Client: The target is a bacterial DUF1330 domain-containing protein: MNGLLSMTETKKGYLIILFQSINNMEKFEAYRQLAAPVLENCGARFLTRGMPEKTYEHGQSERVVLLEFDSVAAAISLYESPAYQESLKALGDGAVRDVRIVAGY

The starting minibinder is: SISPEERARLEEIVRILERAAEKLPPDESRRLREALRRARRMLRRGGDSEETEREIRRRLRQVAFALMRRGAPFSREDYRLMMEILFP

The predicted pose of the binder on its target:
């Protein structure tokens, strides 16, 4: 079979959401209610969603979400999707986040 | 039904919210304390459905929102537990 091509065909994409602060819990909950089904039904795999067990340097003791997608393009498509963008409108200025999409190996 | 582990976690949240409510003027926290007493009664009844667990969580989130709007302080440890239990 095409083993070498399989190793290089499609690298995974990772959506990394690091909450820096949550200053409005009602907006955060509204975001959570809208975003959870979108993220849970988009084909991505949750690798973590929760509070840090330990923090170092500039790490914040705030929620971390890490999602694995079949590709970087899929991760970007999810973030830019109308449904996810609606959840971001609900979040508004209720949190500050550091959000990154990176390729896996 | 609410498992013993889940009941213990929700009881801890009730205690966290009660402590926060005690830091507000009594006339501002009366409704919140009443809501917490109701949640505690619901927890004591035990054998209720998962629907009852969801309702208890919803009520506790509403109390948490009200406390936060009023500026009630929460320790970092209490905040972490609230995030894990009320906002999974």
């Amino acid at each position: 079979m095409n083993g070498l091509l399989s190793m290089t065909e499609t690298k995974k994409g990772y959506l990394i959401i690091l909450f820096q602060s949550i200053n409005n819990m009602e907006k955060f909950e509204a975001y959570r209610q809208l975003a959870a089904p979108v993220l849970e039904n988009c084909g991505a795999r949750f690798l973590t969603r929760g509070m840090p067990e330990k923090t170092y340097e500039h790490g914040q003791s705030e929620r971390v979400v890490l999602l694995e997608f079949d590709s970087v393009a899929a991760a970007i498509s999810l973030y830019e999707s109308p449904a996810y963008q609606e959840s971001l409108k609900a979040l508004g200025d209720g949190a500050v986040r550091d959000v990154r999409i990176v390729a896996g190996y | 039904s609410i498992s013993p582990e889940e009941r213990a976690r929700l009881e801890e949240i009730v205690r966290i919210l009660e402590r926060a409510a005690e830091k507000l003027p009594p006339d501002e926290s009366r409704r919140l304390r009443e809501a917490l007493r109701r949640a505690r009664r619901m927890l004591r009844r035990g054998g209720d459905s998962e629907e009852t667990e969801r309702e208890i969580r919803r009520r506790l989130r509403q109390v948490a929102f009200a406390l936060m709007r009023r500026g009630a302080p929460f320790s970092r440890e209490d905040y972490r537990l609230m995030m894990e239990i009320l906002f999974p």

Consultant: Every structure and outcome here is a computed prediction, with no experiment to confirm it.

Client: The first mutant changes the binder by Arg61→Glu and Arg80→Met. Arg61 forms a salt bridge with target Glu29 and lies near target Arg32; Arg80 pairs with target Glu53 and rests against target Met51. For binding, is this an upgrade or a downgrade?

Consultant: A large predicted downgrade, with no reliable bound arrangement. Both changes remove a positive charge facing a target glutamate, and Glu61 may add repulsion, though their effects can't be separated. The start remains the running best.

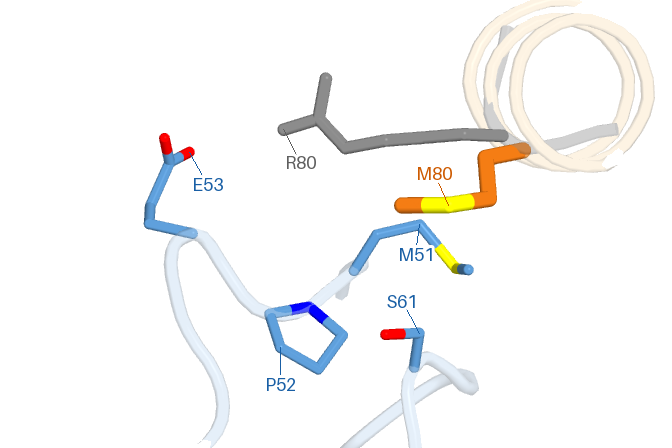
Binder Arg80→Met beside target Met51, Pro52, Glu53 and Ser61, with the old side chain gray, the new one orange and target residues blue. These views use one predicted model apiece and draw its polar contacts as dashes; a bond that most other predictions lack is treated as absent in the text.

Client: Next come Met83→Leu and Pro88→Leu. Met83, in helix 4, nestles against target Met25, Phe28 and Met51, while the terminal Pro88 makes backbone hydrogen bonds to target Arg32 and Arg63. Would the pair be worth keeping?

Consultant: No, predicted binding declines sharply, and the binder's placement becomes uncertain. Branched leucine may fit poorly where flexible methionine lies, or losing proline may loosen the tail.

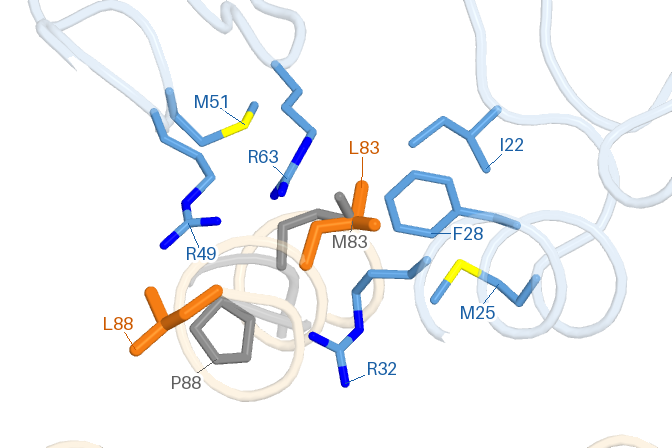
Binder Met83→Leu and Pro88→Leu among target residues including Met25, Phe28, Arg32, Met51 and Arg63.

Client: Binder Arg7, in helix 1, has no lasting contact with the target. Does Arg7→Lys leave binding intact?

Consultant: Yes, essentially untouched in the prediction. Lysine keeps the charge and likewise stays off the target. The change isn't carried forward.

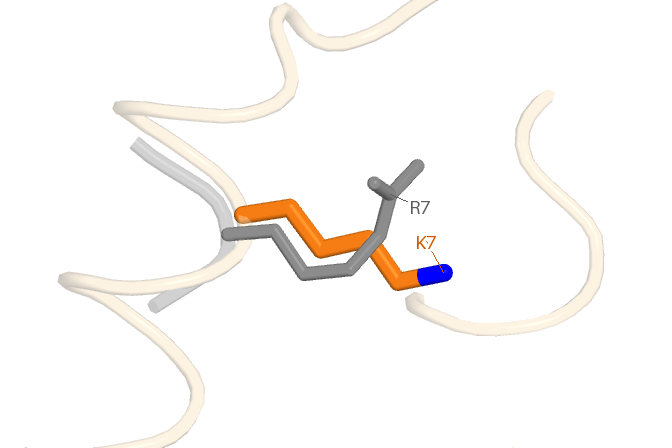
Binder Arg7→Lys, with no target residue near enough to draw.

Client: In helix 4, Arg76 only grazes target Ser61, while Arg80 engages target Met51 and Glu53. Do Arg76→Lys and Arg80→Lys give better affinity than the running best has?

Consultant: No, predicted affinity is about equal, so neither is adopted. Lys80 keeps both the packing and the salt bridge, suggesting that either long, positive side chain serves here. Binder Glu84 also ends up near the like charge of target Glu53.

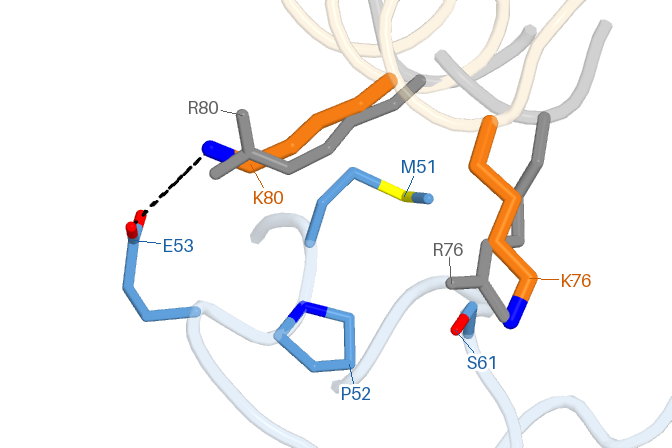
Binder Arg80→Lys and Arg76→Lys with target Met51, Pro52, Glu53 and Ser61.

Client: Phe65, in helix 3, lies across target Met25, Glu26 and Glu29. Phe87, in the tail, meets target Met25, Phe28, Glu29 and Arg32, with a backbone hydrogen bond to target Arg63. Is Phe65→Lys with Phe87→Asp a step up or down?

Consultant: A long step down in predicted binding, leaving no convincing complex. Both rings cover the target's nonpolar Met25, and charged replacements are probably costly to bury there.

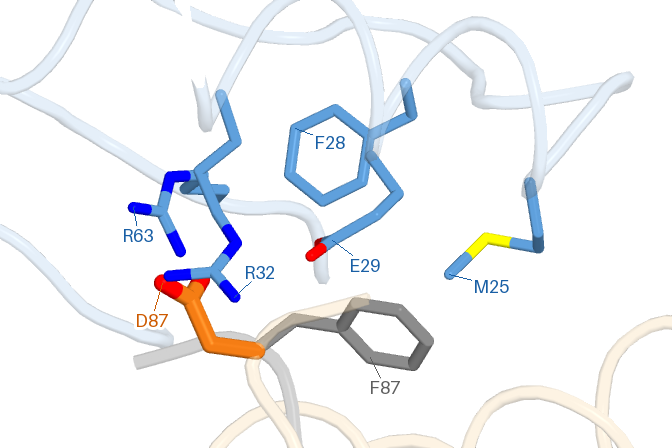
Binder Phe87→Asp, overlaid on the earlier design's pose, with target Met25, Phe28, Glu29, Arg32 and Arg63.

Client: Arg69, in helix 3, forms a salt bridge with target Glu26, and Phe87 covers the patch around target Phe28. If Arg69→Phe and Phe87→Leu were adopted, would they be worth keeping?

Consultant: No, computed binding falls steeply, and no dependable pose emerges. Phenylalanine can't supply the salt bridge, and leucine offers less surface than a ring. Either loss could be responsible.

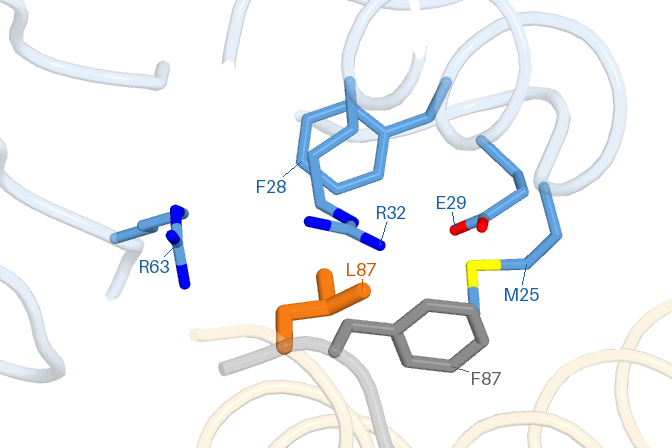
Binder Phe87→Leu with target Met25, Phe28, Glu29, Arg32 and Arg63.

Client: Met68, in helix 3, leans on target Met25, and Arg76 brushes target Ser61. Do Met68→Glu and Arg76→Pro leave binding intact?

Consultant: Yes, and they are predicted to improve it, making this the running best. Glu68 lies against target Asn24 and Met25 and hydrogen-bonds to the backbone of target Met25 and Glu26. Pro76 has no stable contact. Binder Met82 gains contact with target Met25, while binder Met83 loses target Phe28.

Target Met25 and Glu26 begin a helix, where exposed backbone NH groups welcome a carboxylate. That capping plausibly explains the gain, although Pro76 may contribute by shaping the binder's own helix.

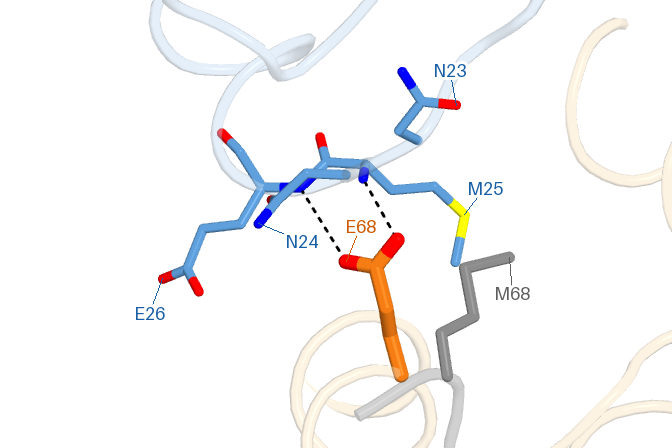
Binder Met68→Glu with target Asn23, Asn24, Met25 and Glu26.

Client: Ala64, in helix 3, scarcely reaches target Met25. Does Ala64→Leu give better affinity than the running best has?

Consultant: Yes, better predicted affinity, and it joins Glu68 and Pro76 in the running best. Leu64 settles against target Met25, while binder Met82 gives up that contact. The larger nonpolar side chain probably fills space that alanine leaves empty.

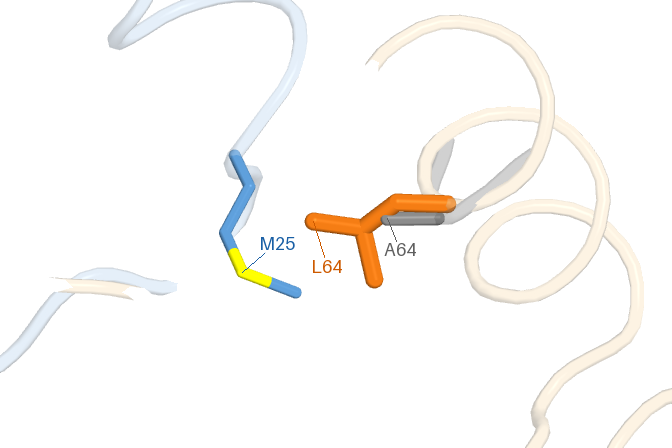
Binder Ala64→Leu beside target Met25.

Client: Its neighbour Phe65 spans target Met25, Glu26 and Glu29. Is Phe65→Leu alone an upgrade or a downgrade?

Consultant: A severe predicted downgrade, with no trustworthy placement on the target. Leucine is also hydrophobic, so the ring's size or flat shape seems to matter here.

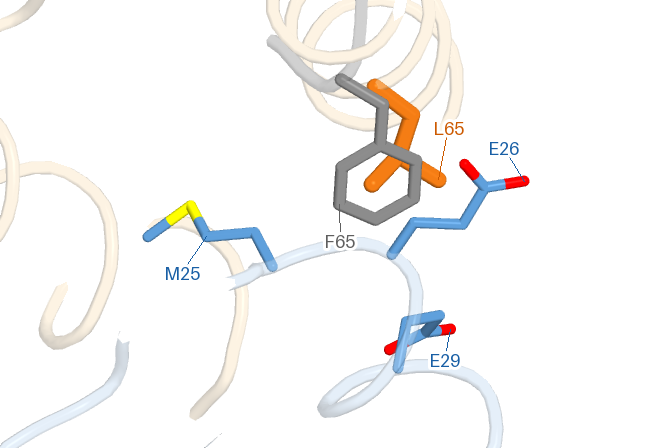
Binder Phe65→Leu with target Met25, Glu26 and Glu29.

Client: Another mutant combines Arg61→Val, Phe65→Leu, Glu68→Gln and Pro88→Leu. Arg61 pairs with target Glu29, Phe65 lies along that same target helix, Glu68 caps it, and Pro88 bonds to target Arg32 and Arg63. Would this set be worth keeping?

Consultant: No, modelled binding declines greatly. Val61 touches target Glu29 without a salt bridge, Gln68 touches target Met25 without the capping bonds, and Leu88 keeps only the bond to target Arg32. Leu65 retains the ring's partners, but binder Leu64 loses target Met25.

Binder Arg69 gains packing against target Glu26, as does binder Met83 against target Ile22 and Phe28. That apparently can't offset the lost polar bonds and the smaller side chain at 65, which is damaging even alone.

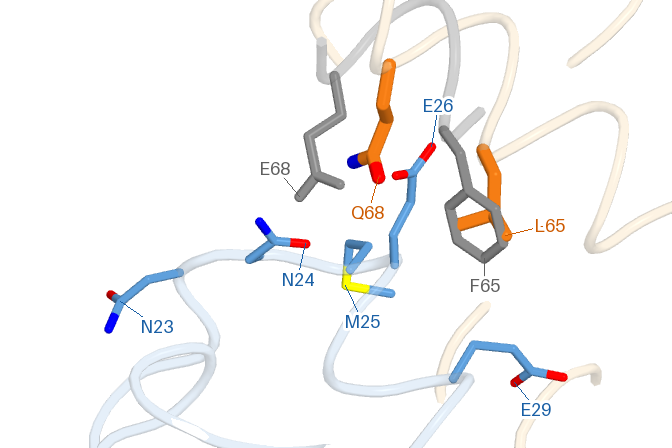
Binder Phe65→Leu and Glu68→Gln with target Asn23, Asn24, Met25, Glu26 and Glu29.

Client: Binder Leu64, Glu68 and Met83 all touch target Met25, Met83 also meets target Met51, and Leu86 in helix 4 skims target Arg32. Do Leu64→Phe, Glu68→Asp, Met83→Gln and Leu86→Ala leave binding intact?

Consultant: No, they badly impair predicted binding, and the pose is unresolved. Aspartate may be too short to cap the target helix, and glutamine too polar between methionines, but no single change can be blamed.

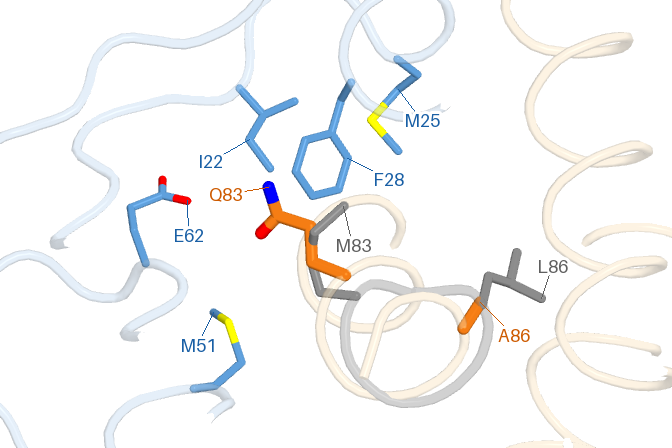
Binder Met83→Gln and Leu86→Ala with target Ile22, Met25, Phe28, Met51 and Glu62.

Client: Binder Arg61, Phe65, Glu68 and Phe87 together hold the target's stretch from Asn24 to Arg32. Do Arg61→Tyr, Phe65→Asn, Glu68→Ser and Phe87→Ser improve affinity over the running best?

Consultant: No, expected affinity is far poorer, without a credible bound pose. Small polar groups replace two rings, while a salt bridge and the capping carboxylate go too, probably leaving little to grip that helix.

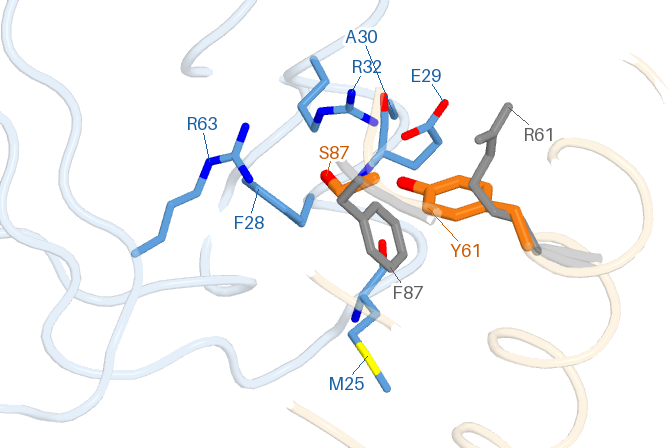
Binder Phe87→Ser and Arg61→Tyr, overlaid on the earlier design's pose, with target residues including Met25, Phe28, Glu29 and Arg32.

Client: Neither binder Glu11, in helix 1, nor Ala39, in helix 2, consistently touches the target. Is Glu11→Arg with Ala39→Val an upgrade or a downgrade?

Consultant: Neither; the prediction is a sideways move, and the running best stands. The new residues also stay clear of the target, which likely explains why even a charge reversal matters so little.

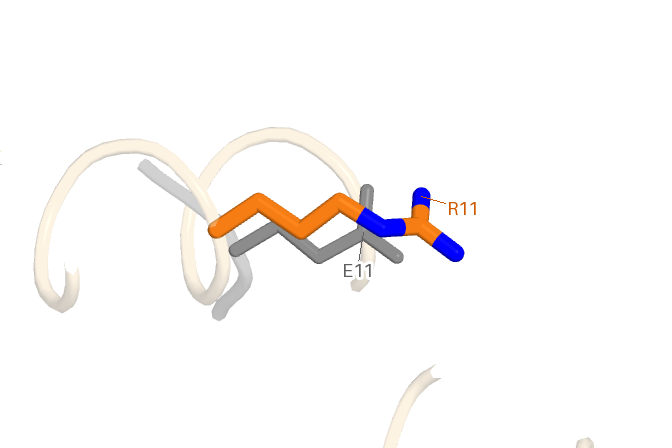
Binder Glu11→Arg, with no target residue within drawing range.

Client: Consider Glu68→Asp, Tyr79→Leu, Arg80→Tyr and Phe87→Gln. Glu68 and Phe87 hold the target helix. In helix 4, Tyr79 touches and hydrogen-bonds to target Glu62, and Arg80 engages target Met51, Glu53 and the Pro52 backbone. Would these be worth adopting?

Consultant: No, predicted binding drops heavily, and the binder finds no clear position. Leucine lacks tyrosine's hydroxyl, tyrosine lacks arginine's charge, and the other changes shorten the cap and remove a ring. Several anchors may fail together.

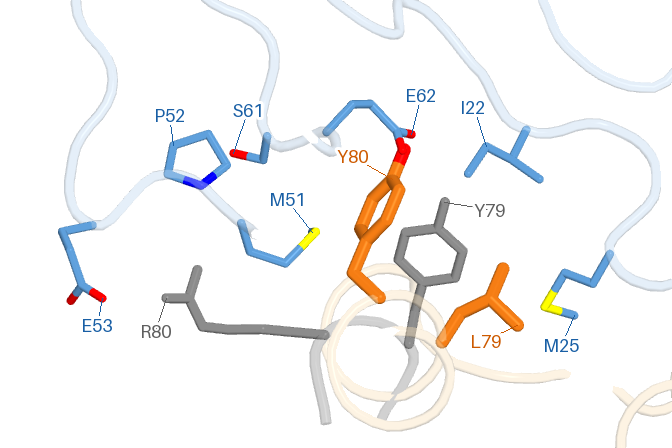
Binder Arg80→Tyr and Tyr79→Leu, overlaid on the earlier design's pose, with target residues including Met51, Pro52, Glu53 and Glu62.

Client: Binder loop residues Pro73 and Ser75 make no persistent target contact. Does binding survive Pro73→Lys and Ser75→Ala?

Consultant: Yes, it is predicted to be essentially unchanged, and neither is kept. The replacements don't engage the target either. Binder Phe87 loses contact with target Met25, at no apparent cost.

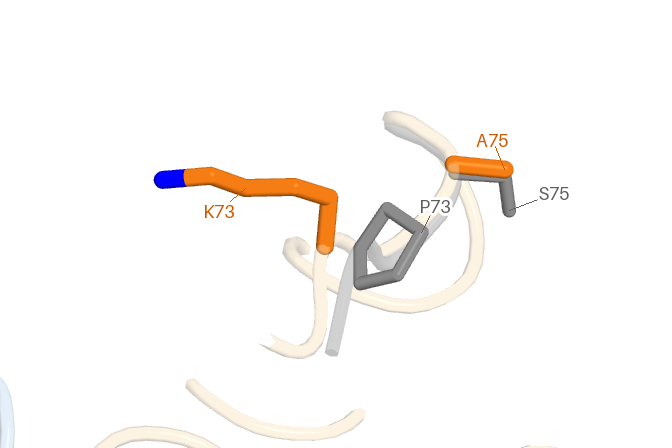
Binder Pro73→Lys and Ser75→Ala, with no target residue close enough to show.

Client: Binder Arg61 pairs with target Glu29, Glu68 caps the target helix, Met83 spans target Met25 and Met51, and Phe87 covers target Phe28. Do Arg61→Lys, Glu68→Leu, Met83→Val and Phe87→Asp give better affinity than the running best?

Consultant: No, much poorer computed affinity, with no settled pose. Lysine preserves the charge, but leucine's side chain can't accept hydrogen bonds, valine has less reach, and aspartate puts charge on a nonpolar patch. Any of these could contribute.

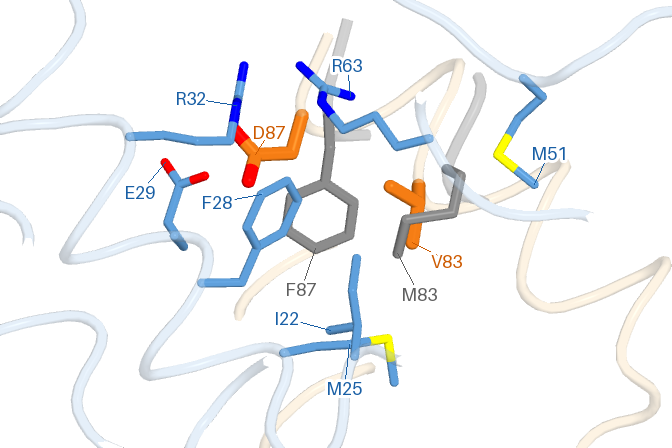
Binder Phe87→Asp and Met83→Val, overlaid on the earlier design's pose, with target residues including Ile22, Met25, Phe28 and Met51.

Client: Binder Ser29, in helix 2, has no regular partner on the target. Is Ser29→Ala a step up or down?

Consultant: Neither; predicted binding stays level, and the running best is unchanged. Alanine generally suits helices, but it makes no steady target contact here either.

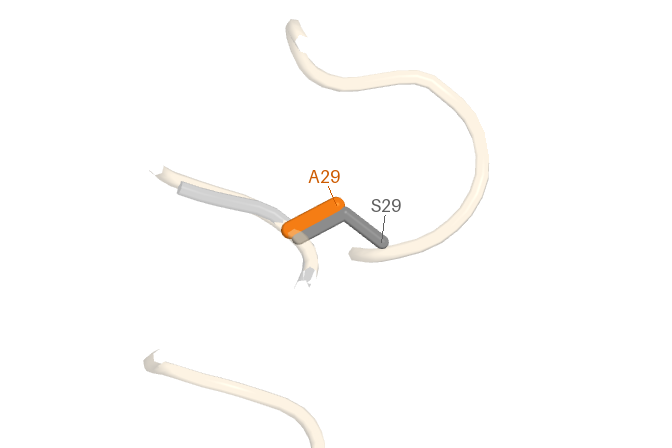
Binder Ser29→Ala, with no target residue near enough to appear.

Client: Ser29→Ala now comes with Ser3→Thr in the opening loop, Glu34→Arg in helix 2 and Met82→Ile in helix 4. None of the old residues steadily contacts the target. Would this combination be worth keeping?

Consultant: Yes, predicted binding improves, and all four enter the running best. Ile82 just brushes target Met25, and the others remain off the interface, so the contacts don't explain the gain. Ser29→Ala is neutral alone, and no one change can take the credit.

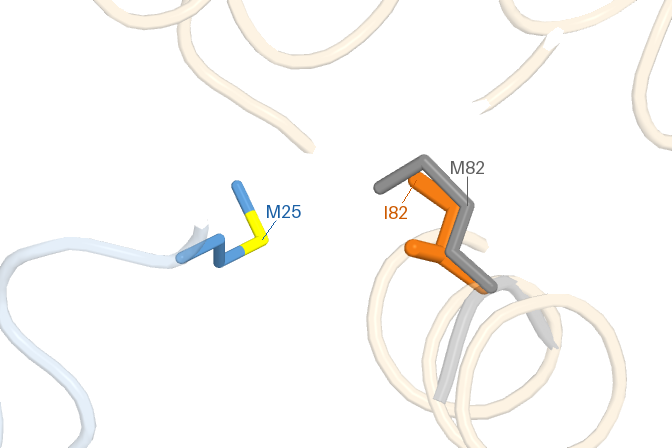
Binder Met82→Ile beside target Met25.

Client: Binder Tyr79 hydrogen-bonds to target Glu62, and Pro88 bonds through its backbone to target Arg32 and Arg63. Do Tyr79→Lys and Pro88→Arg leave binding intact?

Consultant: No, they impair predicted binding and are dropped. Lys79 bonds to the backbone of target Ile22 instead, and Arg88 only grazes target Arg32, Arg49 and Arg63. Binder Arg80 loses its bond to target Pro52, and binder Met83 loses target Met51. Repulsion among the arginines, the missing tyrosine, or both may unsettle this end of the binder.

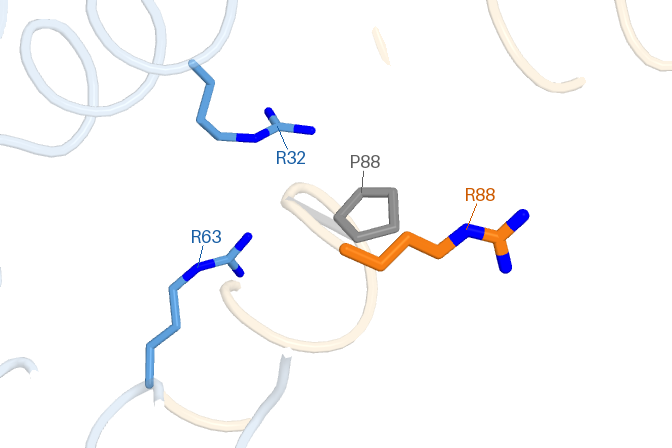
Binder Pro88→Arg with target Arg32 and Arg63.

Client: Which design is best overall?

Consultant: The one carrying Ser3→Thr, Ser29→Ala, Glu34→Arg, Ala64→Leu, Met68→Glu, Arg76→Pro and Met82→Ile. It is predicted to bind far better than the start, and its interface is modelled with confidence.

Its sequence is: SITPEERARLEEIVRILERAAEKLPPDEARRLRRALRRARRMLRRGGDSEETEREIRRRLRQVLFALERRGAPFSPEDYRLIMEILFP

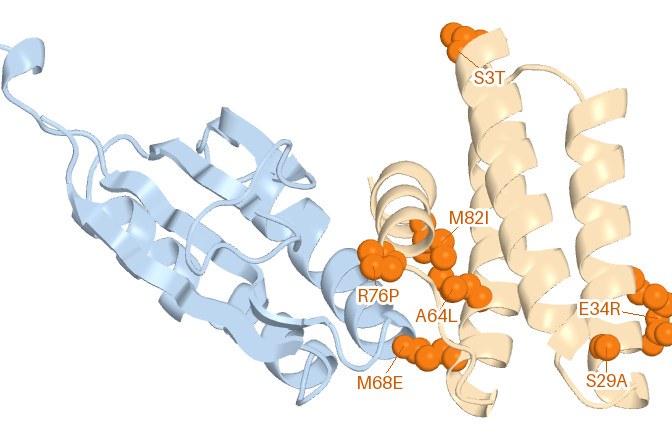
The whole final complex, with the target pale blue, the binder pale orange and side chains that differ from the start as orange spheres.

Client: What does this target want from a binder?

Consultant: The predictions favor nonpolar cover over target Met25, Phe28 and Met51, edged with matching polar groups. On the binder, that means leucine at 64, phenylalanine at 65 and 87, and methionine at 83, which ends up against target Ile22 and Met51. Single changes support Leu64 and Phe65; the other preferences are inferred from combined changes.

Around that core, they favor binder Glu68 to cap the target helix, and positive side chains at 61, 69 and 80 facing target Glu29, Glu26 and Glu53 respectively, with lysine also tolerated at 80. Binder Tyr79 supplies a hydrogen bond to target Glu62, and Pro88 presents the tail's backbone to target Arg32 and Arg63.

They argue against shrinking the two phenylalanines or making them polar, stripping the salt bridges, or replacing Glu68, Tyr79, Met83 or Pro88. Changes confined to positions away from the interface mostly leave predicted binding where it is.